The target is an OmpR/PhoB-type domain-containing protein from unclassified Chloroflexota.

Target sequence: MSGAAPPGPPSVNESDMIRAGDLLIDRERYLVTVHGRPVRLTFMEFNALWYIVEQSGRVVTYDALAQALWGKPVPHARRRLAVIISRIRSKLGEAADIIDTVTRVGYRLAPLLAD

Starting binder sequence: MSAVEAAKKKFMKEVRKYVKNKVYAETLEGRVDEAMEAVEAKEEYLLKRMLEGWKKYAKAVLSEEVESEEIKKKIEELREEVSKELIEAFKELQ

Modelled complex:
């Protein structure tokens, strides 16, 4: 098992909570707020958002994200990821641009919101 | 009505009574439907991850929304019954 995959459990509470502009993500509680208001994300939507934001602006390739979500190859992975990201963006509203698409490569936390 | 749906109904009756934040309540309910999709897709590892996350989410929501330890325990017991039924439904589709 690669040690370079998604970061393992944090040794300090900072890695369980990330703030990006008005967005707050709490991994331990599976909570997301925008402007302090909870946002309803599905389990897959939450994990996709967390994984992208946790990478702190590094590009998350389609393959890396699919592996993080499903742990195995799935049919139409890129299309399924696009649906998940579209749903996250819709639910984040005006904060939707926090997720940057890197065409033909993957996704990342928008450069101005990276820690 | 399936056993999962019956357990979900009992769980959500108490959730709606005590968890006032609609986003929290709707998320708790939606996790059951998501888990059932994993059951139908025969995705055992995904189901287990979903149930673990759901337990943590429910604990956080109950800590924020419910002061009575007795009520929190009651709701968690109902959540565990839903989890058991989801696991049983998975076993039946093997």
């Amino acid at each position: 098992m690669s040690g370079a995959a998604p970061p393992g459990p944090p040794s300090v509470n900072e890695s369980d909570m990330i703030r990006a502009g008005d967005l707050l993500i709490d991994r331990e509680r599976y909570l997301v707020t925008v402007h302090g208001r909870p946002v309803r994300l599905t389990f897959m939507e939450f994990n996709a958002l967390w994984y992208i934001v946790e990478q702190s602006g590094r590009v998350v390739t389609y393959d890396a994200l699919a592996q993080a979500l499903w742990g195995k190859p799935v049919p139409h992975a890129r299309r399924r990821l696009a649906v998940i990201i579209s749903r996250i963006r819709s639910k984040l509203g005006e904060a939707a641009d926090i997720i940057d698409t890197v065409t033909r490569v993957g996704y990342r936390l928008a450069p101005l919101l990276a820690d | 009505m399936s056993a999962v749906e019956a357990a979900k109904k009992k769980f959500m009756k108490e959730v709606r009574k005590y968890v006032k934040n609609k986003v929290y309540a709707e998320t708790l309910e939606g996790r059951v439907d998501e888990a059932m999709e994993a059951v139908e897709a025969k995705e055992e590892y995904l189901l287990k991850r979903m149930l673990e996350g759901w337990k943590k989410y429910a604990k956080a929501v109950l800590s924020e929304e419910v002061e009575s330890e007795e009520i929190k325990k009651k709701i968690e017991e109902l959540r565990e019954e839903v989890s058991k039924e989801l696991i049983e439904a998975f076993k039946e589709l093997q």

All structures and outcomes here are computed rather than measured, and real binding may differ.

## Trial 1

What is the predicted net effect on binding when the starting binder, the first reference, receives R31->F?

A net loss. On the binder's second helix, R31 hydrogen-bonds to the backbone of target L41 and rests against target T42 and F43. Phenylalanine keeps the packing but cannot form the bond, which probably outweighs the contacts gained elsewhere.

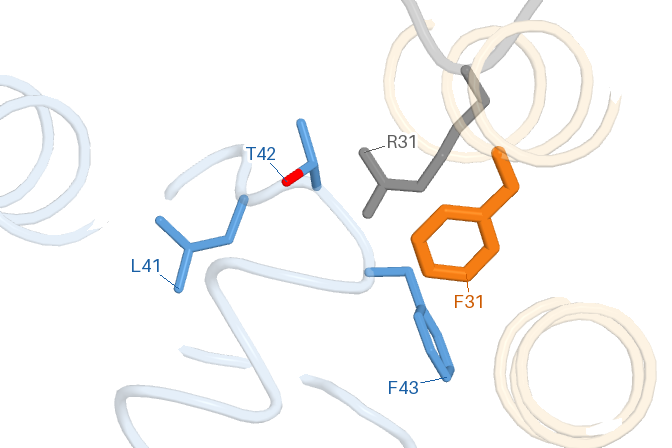
R31->F beside target L41, T42 and F43, with the old side chain gray, the new one orange and target residues blue. In every panel, a dashed line is a polar contact in that particular model; some don't hold up in repeat predictions, and the text doesn't count them.

## Trial 2

Gain, loss or no change in predicted binding from E26->D?

Essentially no change, so the reference keeps E26. Both side chains lie against target R40 from the second helix. Aspartate is shorter but still negative, which may be enough beside a positive arginine.

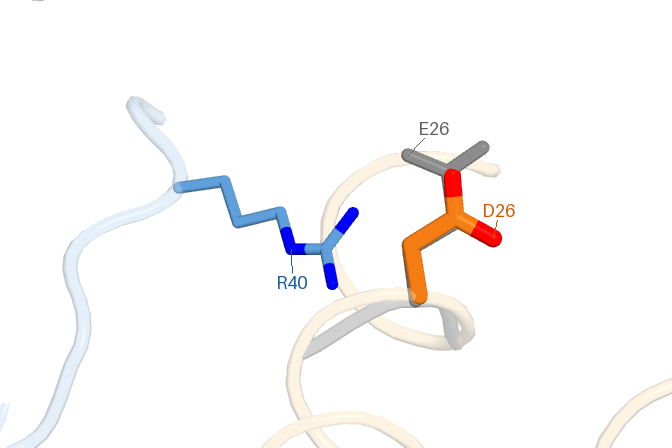
E26->D beside target R40.

## Trial 3

What verdict would you give Y57->R for binding the target?

Very unfavourable; predicted binding falls sharply. Y57, on the binder's third helix, sits against target Y30 and L31. With arginine the binder cannot be placed reliably, so its contacts are unknown, but a flexible, charged chain seems a poor substitute for a ring on this largely nonpolar patch.

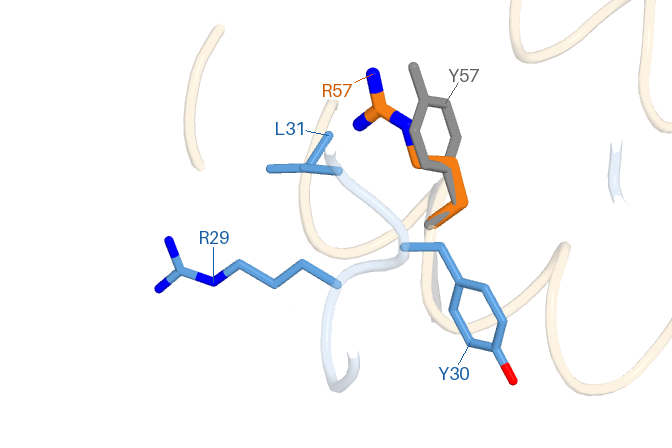
Y57->R laid onto the reference pose, near target R29, Y30 and L31.

## Trial 4

Is R31->E likely to make the binder stickier toward the target?

No, it is predicted to be far less sticky, and no dependable bound arrangement emerges. Glutamate cannot donate a hydrogen bond to the backbone of target L41 as arginine can, and its negative charge may be unwelcome near backbone oxygens.

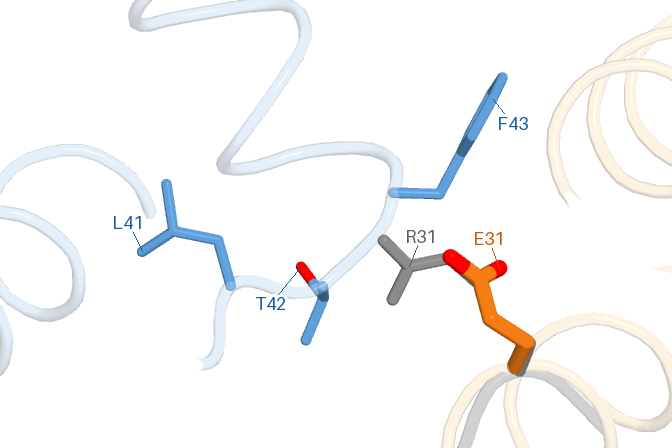
R31->E laid onto the reference pose, near target L41, T42 and F43.

## Trial 5

True or false: compared with the reference, V23->T changes binding very little.

False; predicted binding improves, and this variant becomes the reference. On the binder's second helix, V23 touches target P38 and R40. Threonine keeps both and adds target V39, perhaps because it has valine's shape with a hydroxyl that suits the edge of a loop.

Changes elsewhere may contribute. Binder E34 gains contact with target F43 and a hydrogen bond to the backbone of target M44, and binder Y45 meets target W70, although binder L46 leaves target F43.

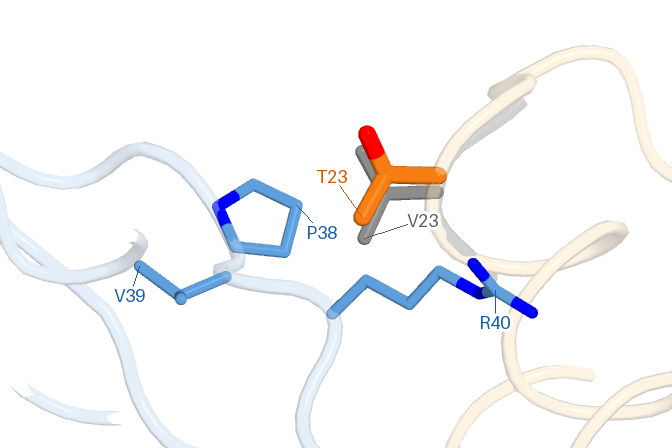
V23->T beside target P38, V39 and R40.

## Trial 6

How would you describe the impact of R49->Q on binding?

Strongly negative, by prediction. From the binder's third helix, R49 lies against target F43 and hydrogen-bonds to the backbone of target A68 and L69. Glutamine retains only the F43 contact, probably being too short to make those bonds. Binder E34 also loses its bond to target M44.

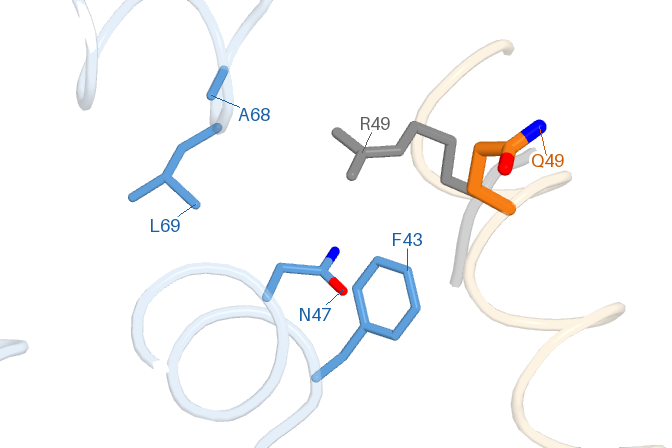
R49->Q beside target F43, N47, A68 and L69.

## Trial 7

What is the net effect on binding when the reference receives R49->K?

A large predicted loss. Lysine preserves the positive charge and the contact with target F43, yet the bonds to target A68 and L69 vanish again, as does the bond from binder E34 to target M44. Charge alone apparently cannot replace arginine's broad, hydrogen-bonding tip.

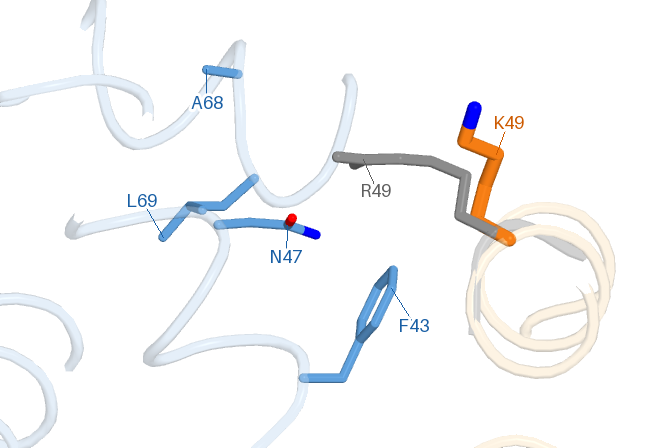
R49->K beside target F43, N47, A68 and L69.

## Trial 8

Gain, loss or no change from Y57->V?

A steep loss in modelled binding. Tyrosine covers target Y30 and L31, whereas valine touches target R29 and Y30, and binder R31 and E34 shed contacts too. Taken with the arginine result, this suggests that the site needs a large ring and that being nonpolar is not enough.

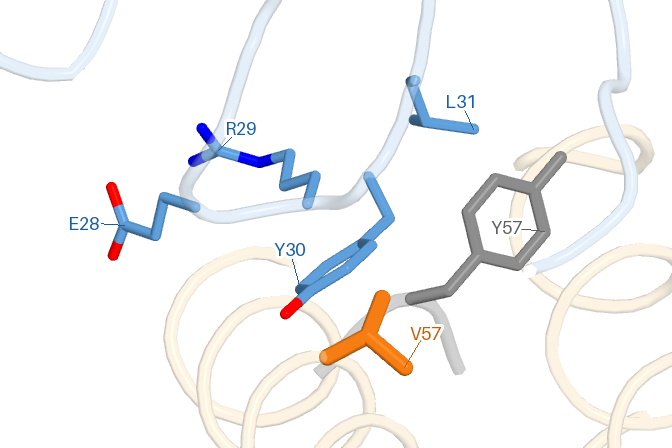
Y57->V beside target E28, R29, Y30 and L31.

## Trial 9

What verdict does T23->Y deserve?

Very unfavourable; computed binding drops far below the reference. Tyrosine keeps target P38 and R40 but trades target V39 for L31. New contacts form with target R29, including a salt bridge from binder E64, while binder Y24, R31 and E34 lose packing. The bulky ring probably shifts how the binder sits.

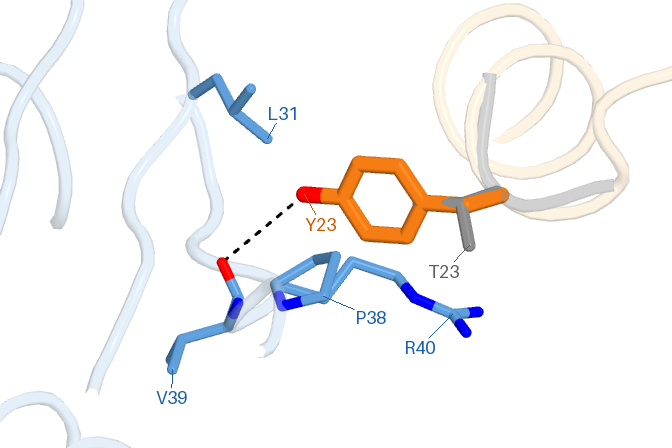
T23->Y with the old binder laid onto the new pose, near target L31, P38, V39 and R40.

## Trial 10

Is E26->Y likely to make the binder stickier?

No, it is expected to be much less sticky. Glutamate lies against target R40, whereas the tyrosine variant has no trustworthy placement. Since aspartate is tolerated, the lost negative charge is a plausible cause, though added bulk could also matter.

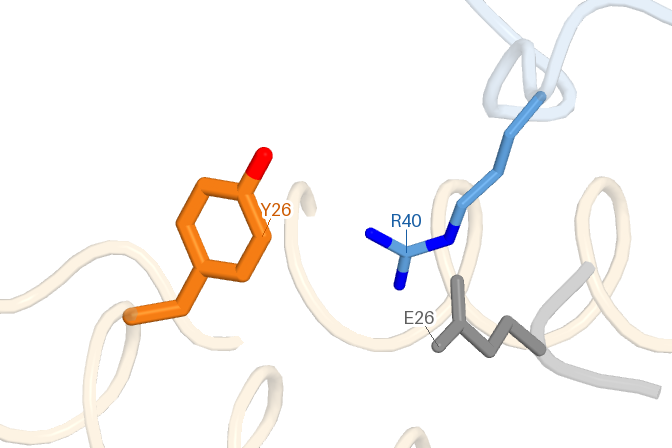
E26->Y laid onto the reference pose, near target R40.

## Trial 11

True or false: T27->A changes binding to the target very little.

False; predicted binding deteriorates badly. T27, on the binder's second helix, only grazes target R40 and L41, yet with alanine the binder's position becomes uncertain. Such faint contacts do not explain so large an effect.

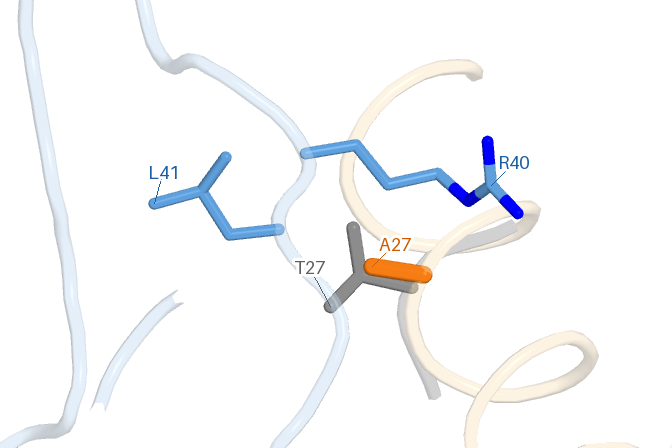
T27->A beside target R40 and L41.

## Trial 12

How would you describe the impact of A60->F?

Positive for predicted binding, so F60 joins T23 in the new reference. On the binder's third helix, alanine reaches only target R29, while phenylalanine also reaches target L31. The ring plausibly extends the nonpolar packing that binder Y57 provides there. Elsewhere, binder R31 gives up its contact with target F43.

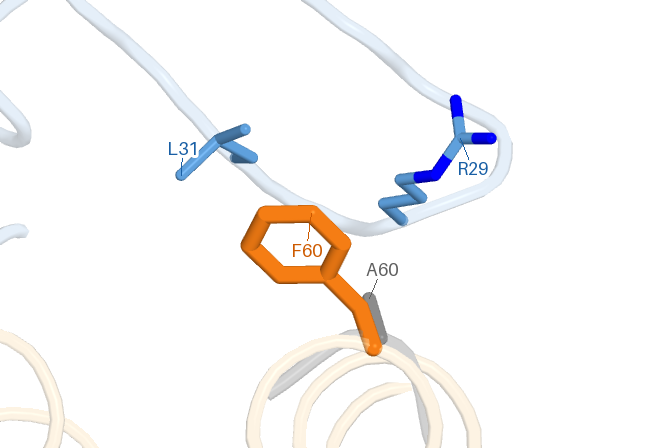
A60->F beside target R29 and L31.

## Trial 13

What net effect on binding follows from R31->Q?

A predicted net loss. In the current reference, binder R31 hydrogen-bonds to the backbone of target Y30 and L41 and touches target T42. Glutamine holds no stable contact, presumably for lack of reach. The salt bridge now present between binder E26 and target R40 is lost as well.

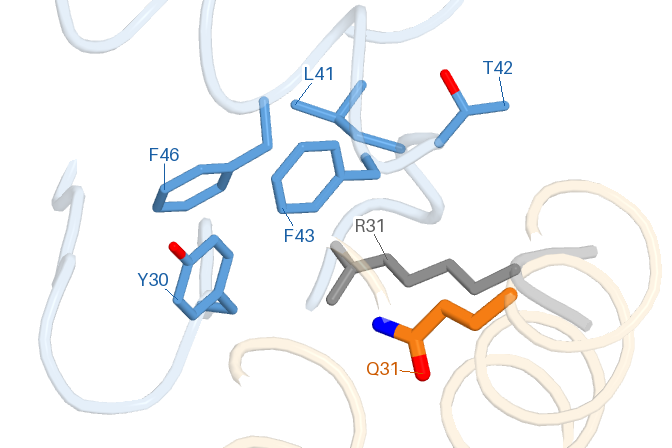
R31->Q beside target Y30, L41, T42, F43 and F46.

## Trial 14

Gain, loss or no change from T27->Q?

A large loss in computed binding. Threonine merely brushes target V39, R40 and L41, while glutamine presses on R40 and hydrogen-bonds to the L41 backbone. However, binder R31 loses its bond to target Y30, and binder E34 its bond to target M44. The longer side chain may win its own bond at its neighbours' expense.

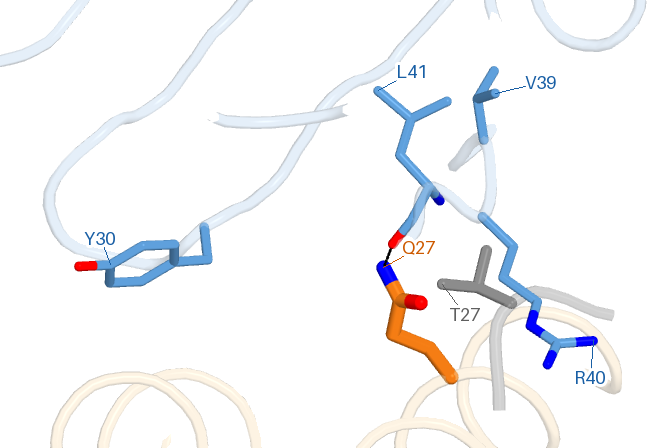
T27->Q beside target Y30, V39, R40 and L41.

## Trial 15

What verdict would you give K56->R?

Neutral; predicted binding is about flat, and the reference keeps K56. From the binder's third helix, lysine rests on target Y30. Arginine does too, and adds packing and a salt bridge with target E28. Surface salt bridges often bring little because water already stabilises both charges, which may apply here.

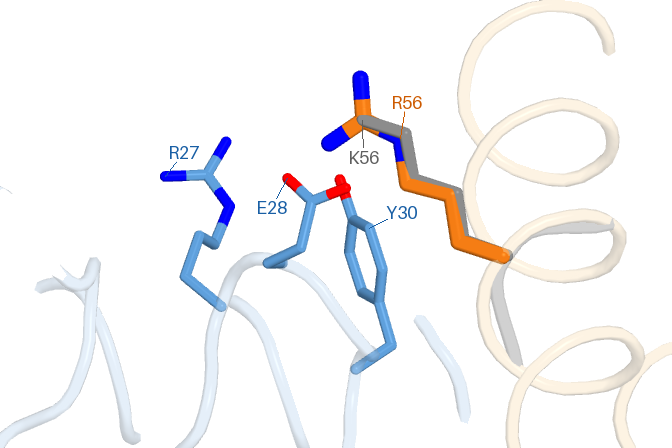
K56->R beside target R27, E28 and Y30.

## Trial 16

Is R49->S likely to make the binder stickier toward the target?

No, it is predicted to be less sticky. In this reference, binder R49 has a steady contact only with target F43, which serine also touches, so local contacts do not explain the decline. The cost may be indirect: binder E26 loses its salt bridge, and binder R31 and E34 lose their bonds to target Y30 and M44, respectively.

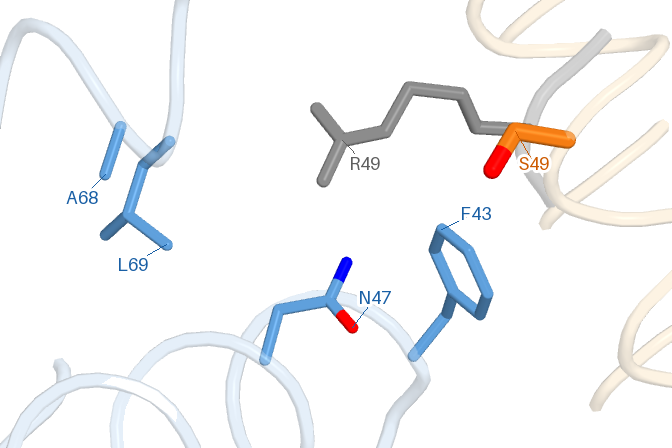
R49->S beside target F43, N47, A68 and L69.

## Trial 17

True or false: compared with the reference, F60->P changes binding very little.

False; modelled binding deteriorates severely, and the bound arrangement is left in doubt. The replacement removes the ring that covers target R29 and L31. Proline also lacks the backbone hydrogen that a helix relies on, so it may distort the binder's third helix.

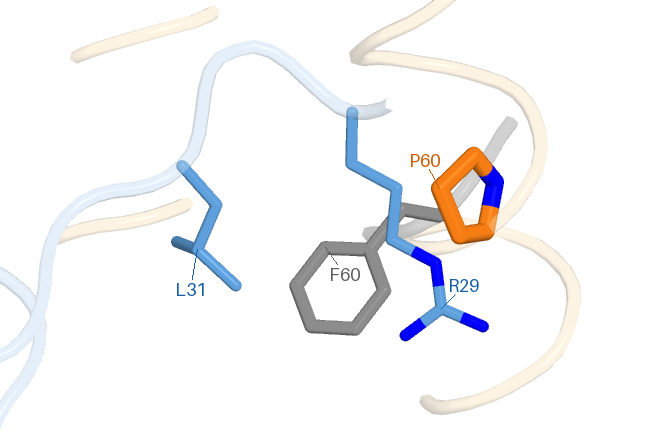
F60->P beside target R29 and L31.

## Trial 18

How would you describe the impact of T23->I on binding?

Negative, according to the prediction. Isoleucine touches target P38, V39 and R40 just as threonine does, but the binder loses its backbone-directed bonds to target Y30 and M44, and binder L46 leaves target W70. With valine and tyrosine also trailing threonine, small size and a hydroxyl seem to work best together.

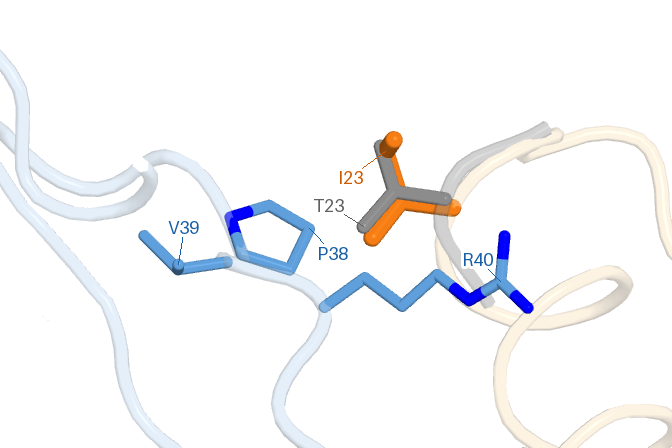
T23->I beside target P38, V39 and R40.

## Trial 19

What is the net effect on binding when the reference receives E26->L?

A large predicted loss, with no reliable placement of the binder. Glutamate both lies against target R40 and forms a salt bridge with it. Leucine is similar in size but uncharged, which, with the aspartate and tyrosine results, points to charge as the feature that matters.

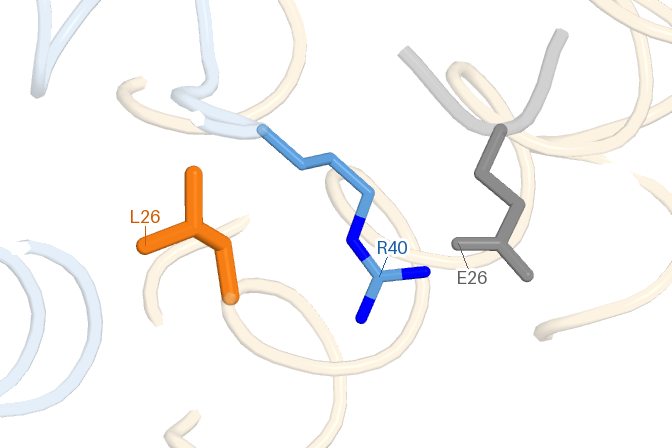
E26->L laid onto the reference pose, near target R40.

## The final design

The best design carries V23->T + A60->F. Its predicted binding is far better than that of the starting binder, and its interface is modelled with confidence.

Final sequence: MSAVEAAKKKFMKEVRKYVKNKTYAETLEGRVDEAMEAVEAKEEYLLKRMLEGWKKYAKFVLSEEVESEEIKKKIEELREEVSKELIEAFKELQ

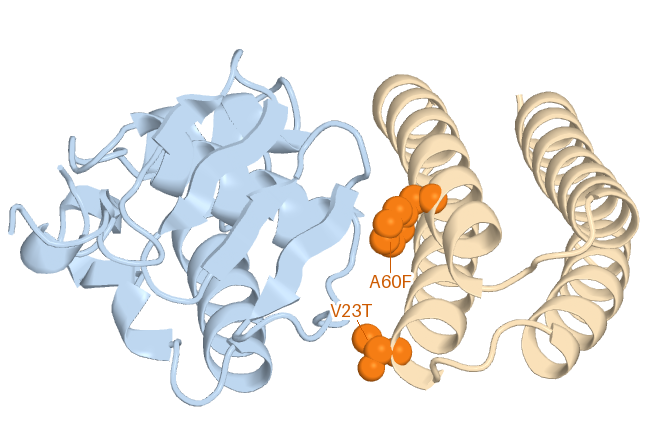
The whole final complex, with the target pale blue, the binder pale orange and the side chains from V23->T + A60->F as orange spheres.

## What this target wants

Along the target stretch from P38 to M44, the predictions favour closely fitted, mostly polar side chains on the binder's second helix. That means threonine at 23 and 27, an acidic residue at 26 facing target R40, and arginine at 31 to bond with the target backbone. Binder Y24 and E34 also contact this stretch, though neither is tested by replacement.

On the third helix, they favour arginine at 49 beside target F43, and aromatic rings at 57 and 60 over target R29, Y30 and L31. Binder position 56 accepts lysine or arginine. The remaining contacts are untested: binder L46 and M50 pack into the patch formed by target F43, M44 and W70, and E43, in a binder loop, pairs with target K72.

The predictions argue against removing the binder's charge at 26, replacing its arginines at 31 and 49 (even with lysine at 49), enlarging 23, resizing 27, giving up the ring at 57 or putting proline at 60. An added hydrogen bond or salt bridge does not by itself improve predicted binding, so judge each replacement by what happens across the whole interface.